Client: The target is a FimD/PapC C-terminal domain-containing protein from Gammaproteobacteria: MKFETDQRRPFQLRAQRADGAPLPFGAEVKDENDRSVGFVGQASVLYLRAEQPPTALTVQLRDGRCHIAKPTLALDASPGVCR

The starting nanobody, numbered sequentially along its chain, is: DVQLVESGGGLVQPGGSLRLSCAASGDISKFFMIGWYRQAPGKQRELVATIFIGGVTNYADSVKGRFTISRDNAKNTVYLQMNSLRPEDTAVYYCNARVIGRNLSAYEYWGQGTLVTVSS

Modelled complex:
Amino acid sequence: MKFETDQRRPFQLRAQRADGAPLPFGAEVKDENDRSVGFVGQASVLYLRAEQPPTALTVQLRDGRCHIAKPTLALDASPGVCR
Amino acid sequence: DVQLVESGGGLVQPGGSLRLSCAASGDISKFFMIGWYRQAPGKQRELVATIFIGGVTNYADSVKGRFTISRDNAKNTVYLQMNSLRPEDTAVYYCNARVIGRNLSAYEYWGQGTLVTVSS
């Protein structure tokens, strides 16, 4: 067994920077406990796998990071704002 | 630890085709993303094409319609079919994978690259 229990569920959301710019493709995304949960895909969609819905997200950027508080984990919601 | 080995590069005329392969030592169905980047001399490395977990594919605008990424999970291999090649596609092509392990840490792996030269 490569993973003894893999109960990670898929979540997705659109997100953008505070100035409206897209997040950089391939950037790592962490949850509220600093655990890696996914990556930024094309068109600034965050693709996540987690056992429970993250309550906050941190996107790792080239020269820092930004935070999305209380994200709505759905593609049809307004974009999360990463500050 | 994941090993990635690229193959299939070579010299080809403009308008020609090549198929690159990336053989992985791990189960690629568990990778969060796997795909191809390229770097031309004197330029920054750039995205070419990736497959995200769940099957979502991504392509750079410069290759859309000409390149196709695919995978064969039984062989743990990812392919890049490159058609209608142009001189500006000349680069070293690198396989890249990102994995989120059971410890919820992200890992990134690179192959050593395969050279593609598109020239008359």

Consultant: Every structure and effect here comes from computer modelling of the interface, not from measurement.

Client: What happens if the nanobody has Met33 to Val, Asn58 to Asp and Ile100 to Thr?

Consultant: The predicted effect is strongly negative. Originally, Met33 in CDR1 and Asn58 in CDR2 rest on target Phe25, while Ile100 in CDR3 covers target Ser36, Val37 and Phe39. The mutant cannot be placed reliably, so blame is hard to assign, though smaller or more polar side chains may suit these oily patches poorly.

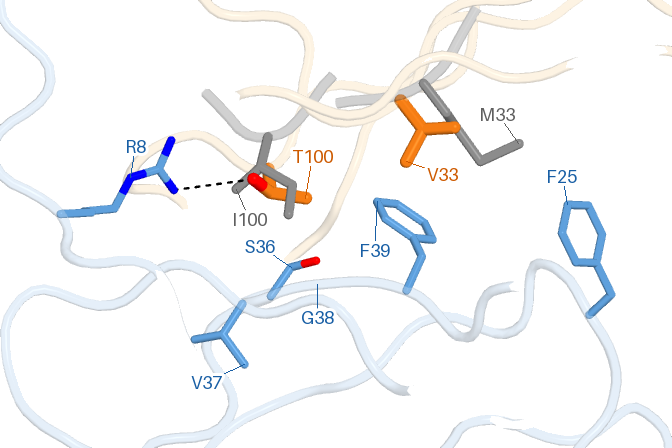
Ile100 to Thr and Met33 to Val near target Phe25, Val37 and Phe39, with old side chains gray, new ones orange and target residues blue. Each close-up shows one of several predicted models, with close polar atoms joined by dashes; the text counts only contacts that most of the models share.

Client: And Phe52 to Leu with Gly54 to Pro, both in CDR2?

Consultant: That has a negative predicted effect. Phe52 spans target Phe25, Val40, Gly41 and Tyr47, whereas leucine keeps only Tyr47. Pro54 loses glycine's faint contact with target Arg49, and the nanobody shifts. Lost aromatic packing or a stiffer loop could be responsible.

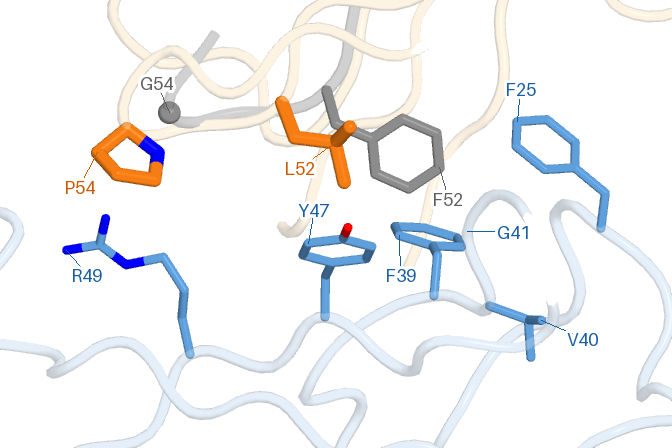
Phe52 to Leu and Gly54 to Pro beside target Phe25, Tyr47 and Arg49.

Client: How about Phe52 to Tyr, Ile53 to Val and Leu104 to Tyr?

Consultant: The predicted effect is negative. Tyr52 lets go of target Phe25 and Val40, and the shorter Val53 only grazes target Arg49. In CDR3, Tyr104 extends leucine's contact with target Arg35 to Arg8 and Val37, and hydrogen-bonds to target Glu51. The CDR2 losses may outweigh those gains.

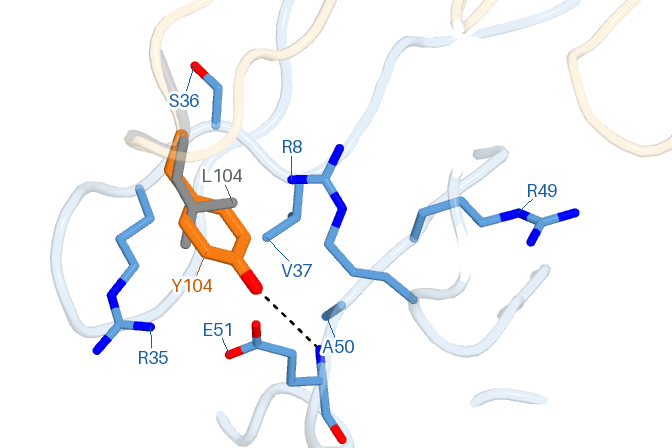
Leu104 to Tyr among target Arg8, Arg35, Val37 and Glu51.

Client: What about Arg98 to Lys, Gly101 to Ser and Leu104 to Tyr, all in CDR3?

Consultant: Here the predicted effect is positive, and this mutant becomes the incumbent. Lys98 still lies against target Gly26 and Phe39, without arginine's hydrogen bond. Tyr104's broad ring reaches target Arg8, Arg35 and Val37, keeping the backbone pairing with target Ser36. The backbones of Ser101 and neighbouring Arg102 now hydrogen-bond to target Arg8. A closer grip around that arginine may help, but no change earns the credit alone.

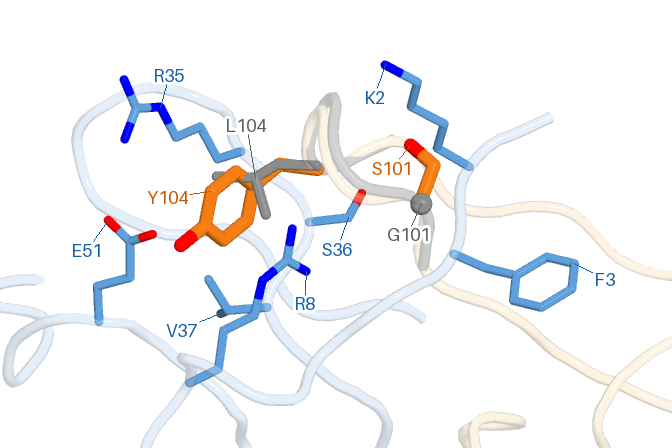
Leu104 to Tyr and Gly101 to Ser near target Arg8, Arg35 and Ser36.

Client: On that incumbent, what do Phe52 to Tyr and Val56 to Ile do?

Consultant: Their predicted effect is negative. Tyr52 gains a hydrogen bond to the backbone of target Gln42 but again leaves target Phe25 and Val40. Ile56 merely brushes target Tyr47, where valine sits snugly. Accommodating the hydroxyl may draw the ring away from its nonpolar partners.

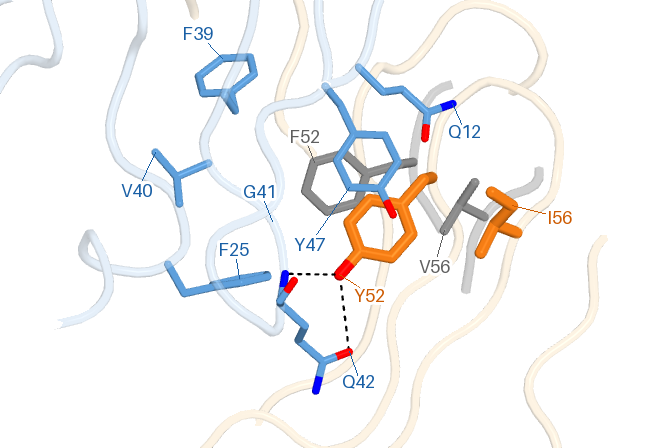
Phe52 to Tyr and Val56 to Ile near target Phe25, Gln42 and Tyr47.

Client: Suppose Val56 to Ile comes with Ile100 to Val?

Consultant: A large negative effect is predicted. Ile56 holds target Tyr47 this time, but Val100, a carbon shorter than isoleucine, loses target Val37 and Gly38. The nanobody's Arg102 also drops its bond to target Arg8. Thinner packing under CDR3 is a plausible cause.

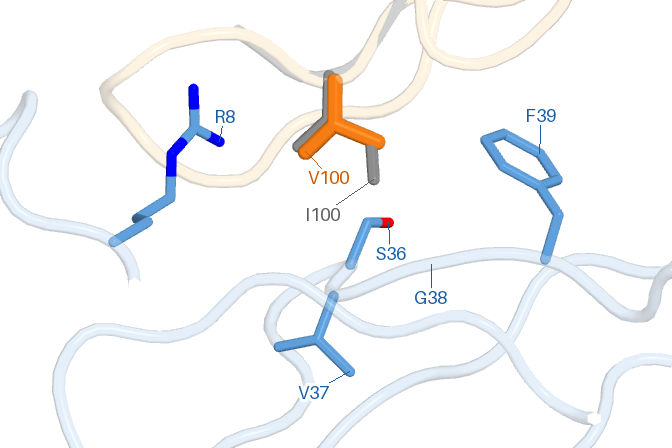
Ile100 to Val beside target Ser36, Val37, Gly38 and Phe39.

Client: And Phe52 to Tyr together with Ile100 to Val?

Consultant: The predicted effect is again strongly negative. Tyr52 gives up target Phe25 and Val40, and Val100 gives up target Val37 and Gly38. Their new hydrogen bonds, to target Gln42 and Arg8 respectively, come as the nanobody's Tyr59 and Arg102 lose theirs to the same partners. That exchange seems to leave the lost packing unpaid for.

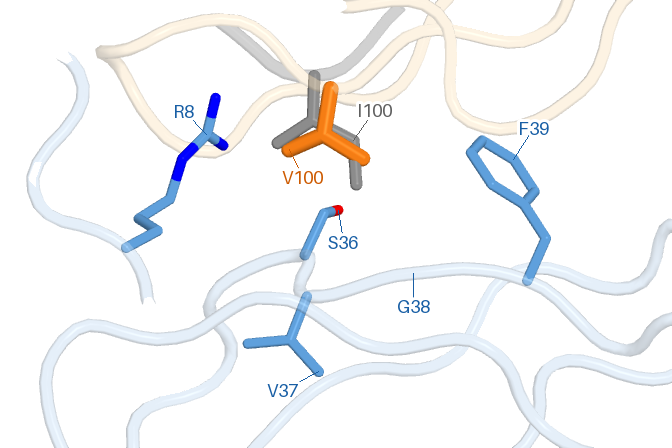
Ile100 to Val with target Arg8, Val37 and Phe39.

Client: What if Lys30 to Ser, in CDR1, joins Phe52 to Tyr and Ile100 to Val?

Consultant: The predicted effect stays strongly negative. Lys30 only skims target Phe3 and Glu4, whereas serine hydrogen-bonds to target Asp6 and Arg8. But the packing losses at 52 and 100 persist, the nanobody shifts, and its Val56 leaves target Tyr47. The added polar contacts apparently cannot compensate.

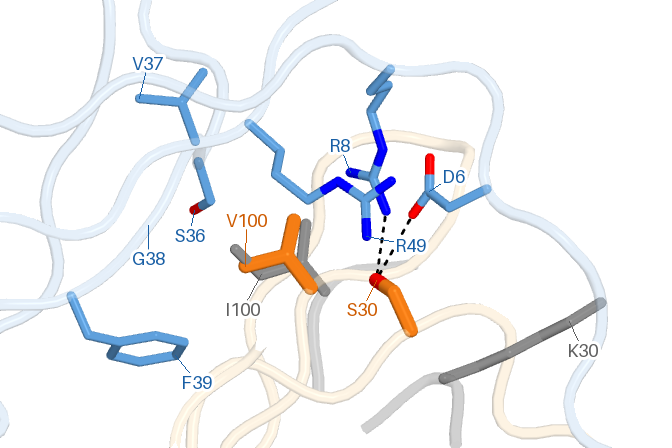
Ile100 to Val and Lys30 to Ser near target Asp6, Arg8 and Phe39.

Client: Or Asn58 to Tyr alongside Phe52 to Tyr and Ile100 to Val?

Consultant: That also gives a large negative predicted effect. Asn58 touches target Phe25 and Gln42, but the bulkier tyrosine keeps only Gln42. Tyr52 and Val100 behave as before. Since that pair already fares badly, this says little about Tyr58 itself.

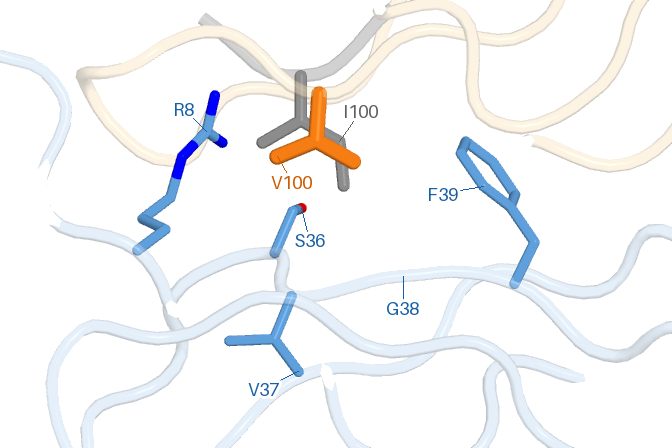
Ile100 to Val facing target Arg8, Ser36 and Phe39.

Client: What about Phe32 to Ile, in CDR1, with Ile100 to Val?

Consultant: The predicted effect is positive, making this the new incumbent. Ile32 keeps phenylalanine's contacts with target Gly38, Phe39, Tyr47 and Leu48 but releases target Arg49. The nanobody resettles, and its Lys30 lies against that arginine and bonds to it through the backbone, despite their like charges. Val100 now retains target Val37 and makes a backbone hydrogen bond to target Arg8.

Earlier Val100 mutants all have Phe32, so the smaller Ile32 may allow a seating that suits valine. They also carry other changes, which leaves that inference open.

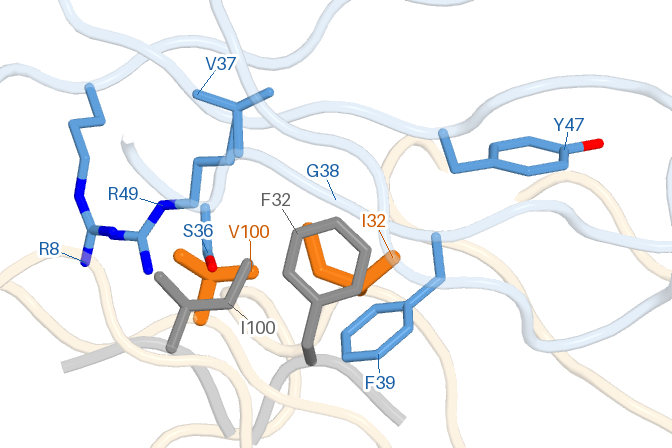
Phe32 to Ile and Ile100 to Val against target Val37, Phe39, Tyr47 and Arg49.

Client: From there, what of Phe52 to Thr, Val100 to Ser and Tyr104 to Asp?

Consultant: The predicted effect is heavily negative. In the incumbent, Phe52 covers target Phe25 and Tyr47, Val100 covers target Val37 and Phe39, and Tyr104 leans on target Arg35. With all of them small and polar, no dependable arrangement emerges, probably because too much packing surface disappears at once.

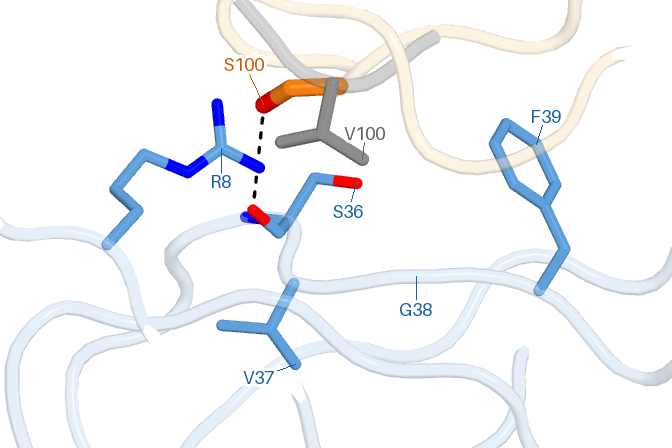
Val100 to Ser near target Arg8, Val37 and Phe39.

Client: How do Ile28 to Val, Lys30 to Ser and Ser105 to Lys fare?

Consultant: The predicted effect is about neutral, so the incumbent stays. Position 28 has no lasting target contact, and 105 only grazes target Ser36 either way. Ser30 trades target Arg49 for hydrogen bonds to target Asp6 and Arg8, while the nanobody's Ser29 and Phe31 backbones take over Arg49. Phe52 slips off target Phe25, so that contact can apparently be spared in some settings.

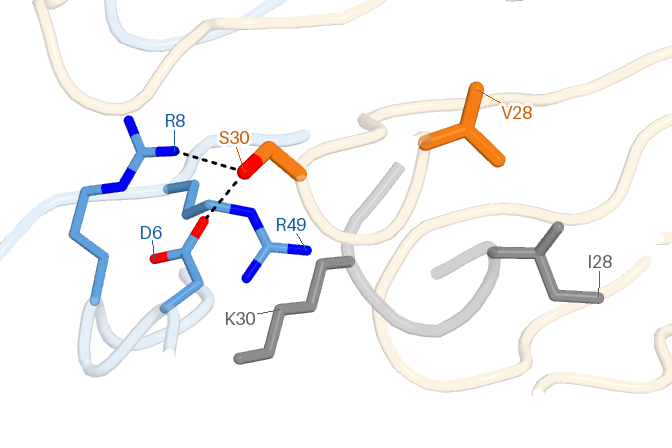
Lys30 to Ser and Ile28 to Val with target Asp6, Arg8 and Arg49.

Client: And Asn103 to Gly, Ser105 to Lys and Tyr107 to His?

Consultant: Again the predicted effect is essentially neutral. Before and after, these CDR3 positions at most brush the target, 105 at Ser36 and 107 at Phe39. The nanobody's Arg102 loses its hydrogen bond to target Thr5, and Tyr104 loses its bond to target Arg35, suggesting that neither is essential.

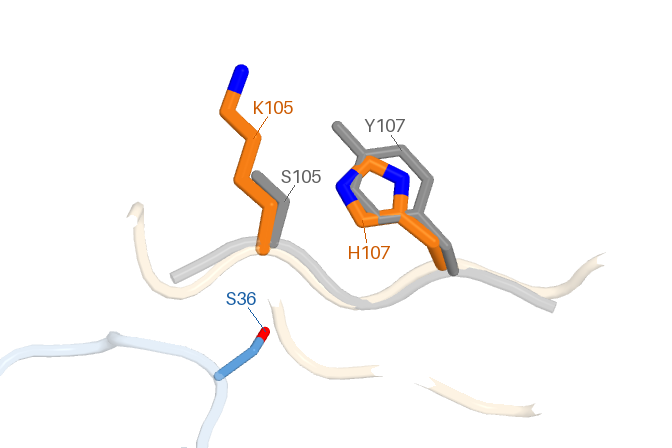
Ser105 to Lys and Tyr107 to His, with target Ser36.

Client: What about Val99 to Arg with Tyr104 to Asp?

Consultant: Together they have a strongly negative predicted effect. Val99 hardly meets target Phe39, while arginine brings a positive charge close to target Arg8. Asp104 forms a salt bridge with target Arg35 and keeps the backbone pairing with target Ser36. Repulsion at 99 or removal of the ring at 104 could outweigh that salt bridge.

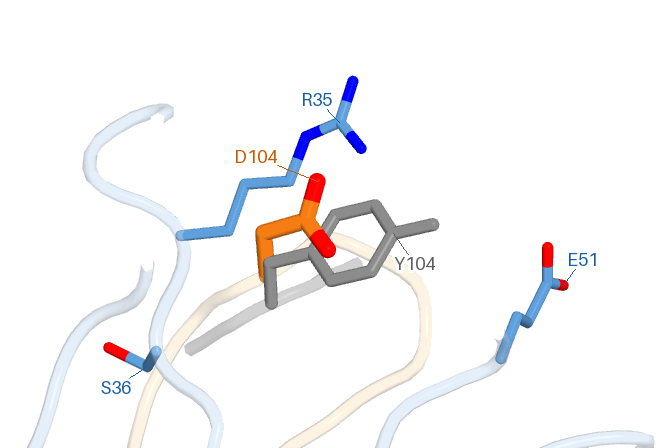
Tyr104 to Asp beside target Arg35, Ser36 and Glu51.

Client: What follows from Met33 to Phe, Ile53 to Thr and Ser105 to Ile?

Consultant: The predicted effect is negative, and large. Phe33 still meets target Phe25, and 105 remains marginal. Ile53 lies against target Pro10, Tyr47 and Arg49, with a backbone bond to target Gln12; threonine keeps only Arg49, hydrogen-bonding to it. Losing that nonpolar reach is a likely cause, although the bulk of Phe33 may contribute.

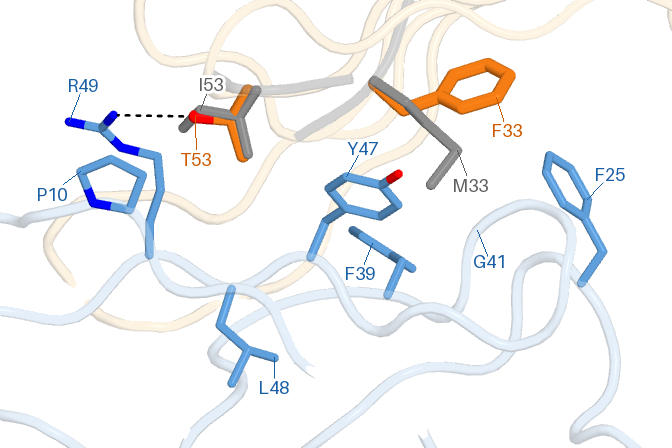
Ile53 to Thr and Met33 to Phe near target Pro10, Phe25, Tyr47 and Arg49.

Client: And Phe52 to Leu with Val99 to Tyr?

Consultant: A strongly negative effect is predicted. Leu52 keeps target Tyr47 but loses target Phe25, Gly41 and Gln42, and the nanobody's Lys30 leaves target Arg49. Tyr99, like valine, scarcely reaches target Phe39. The nanobody's Tyr37 and Thr50 move onto target Phe25 but seem unable to replace the missing ring.

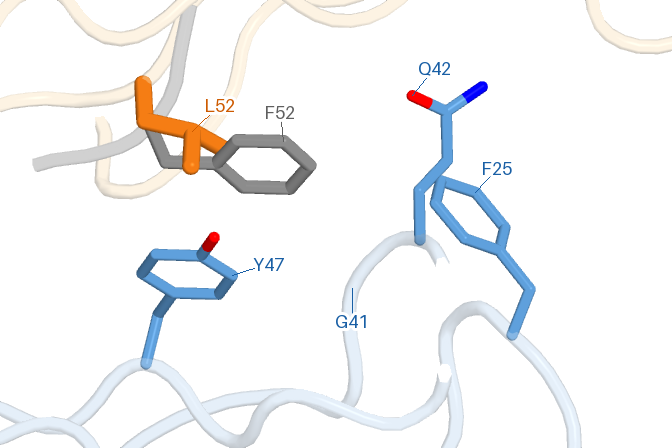
Phe52 to Leu among target Phe25, Gly41, Gln42 and Tyr47.

Client: Which design is best overall?

Consultant: The one carrying Phe32 to Ile, Arg98 to Lys, Ile100 to Val, Gly101 to Ser and Leu104 to Tyr. Its predicted effect relative to the start is strongly positive, and its interface is modelled with confidence. Its sequence is: DVQLVESGGGLVQPGGSLRLSCAASGDISKFIMIGWYRQAPGKQRELVATIFIGGVTNYADSVKGRFTISRDNAKNTVYLQMNSLRPEDTAVYYCNAKVVSRNYSAYEYWGQGTLVTVSS

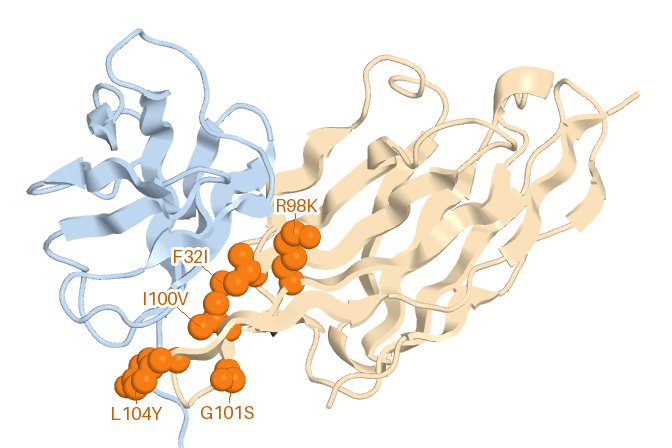
The whole final complex, with the target pale blue, the nanobody pale orange and the side chains that differ from the start as orange spheres.

Client: So what does this target want from a binder?

Consultant: The predictions favor nonpolar cover over the target's Phe25, Val37, Phe39 and Tyr47. On the nanobody, that means phenylalanine at 52, isoleucine at 53, methionine at 33, and Ile32 paired with Val100. They also favor a CDR3 whose backbone hydrogen-bonds to target Arg8 and Ser36, with Tyr104 against target Arg35. Positions 28, 103, 105 and 107 appear tolerant of the changes tried.

Although the changes come in groups, the predictions argue against replacing Phe52, even with tyrosine, against polar side chains at 53 or 100, and against Val100 while Phe32 remains. Bulky residues at 99 and aspartate at 104 also look unpromising. Here a new hydrogen bond or salt bridge seldom seems to repay lost packing.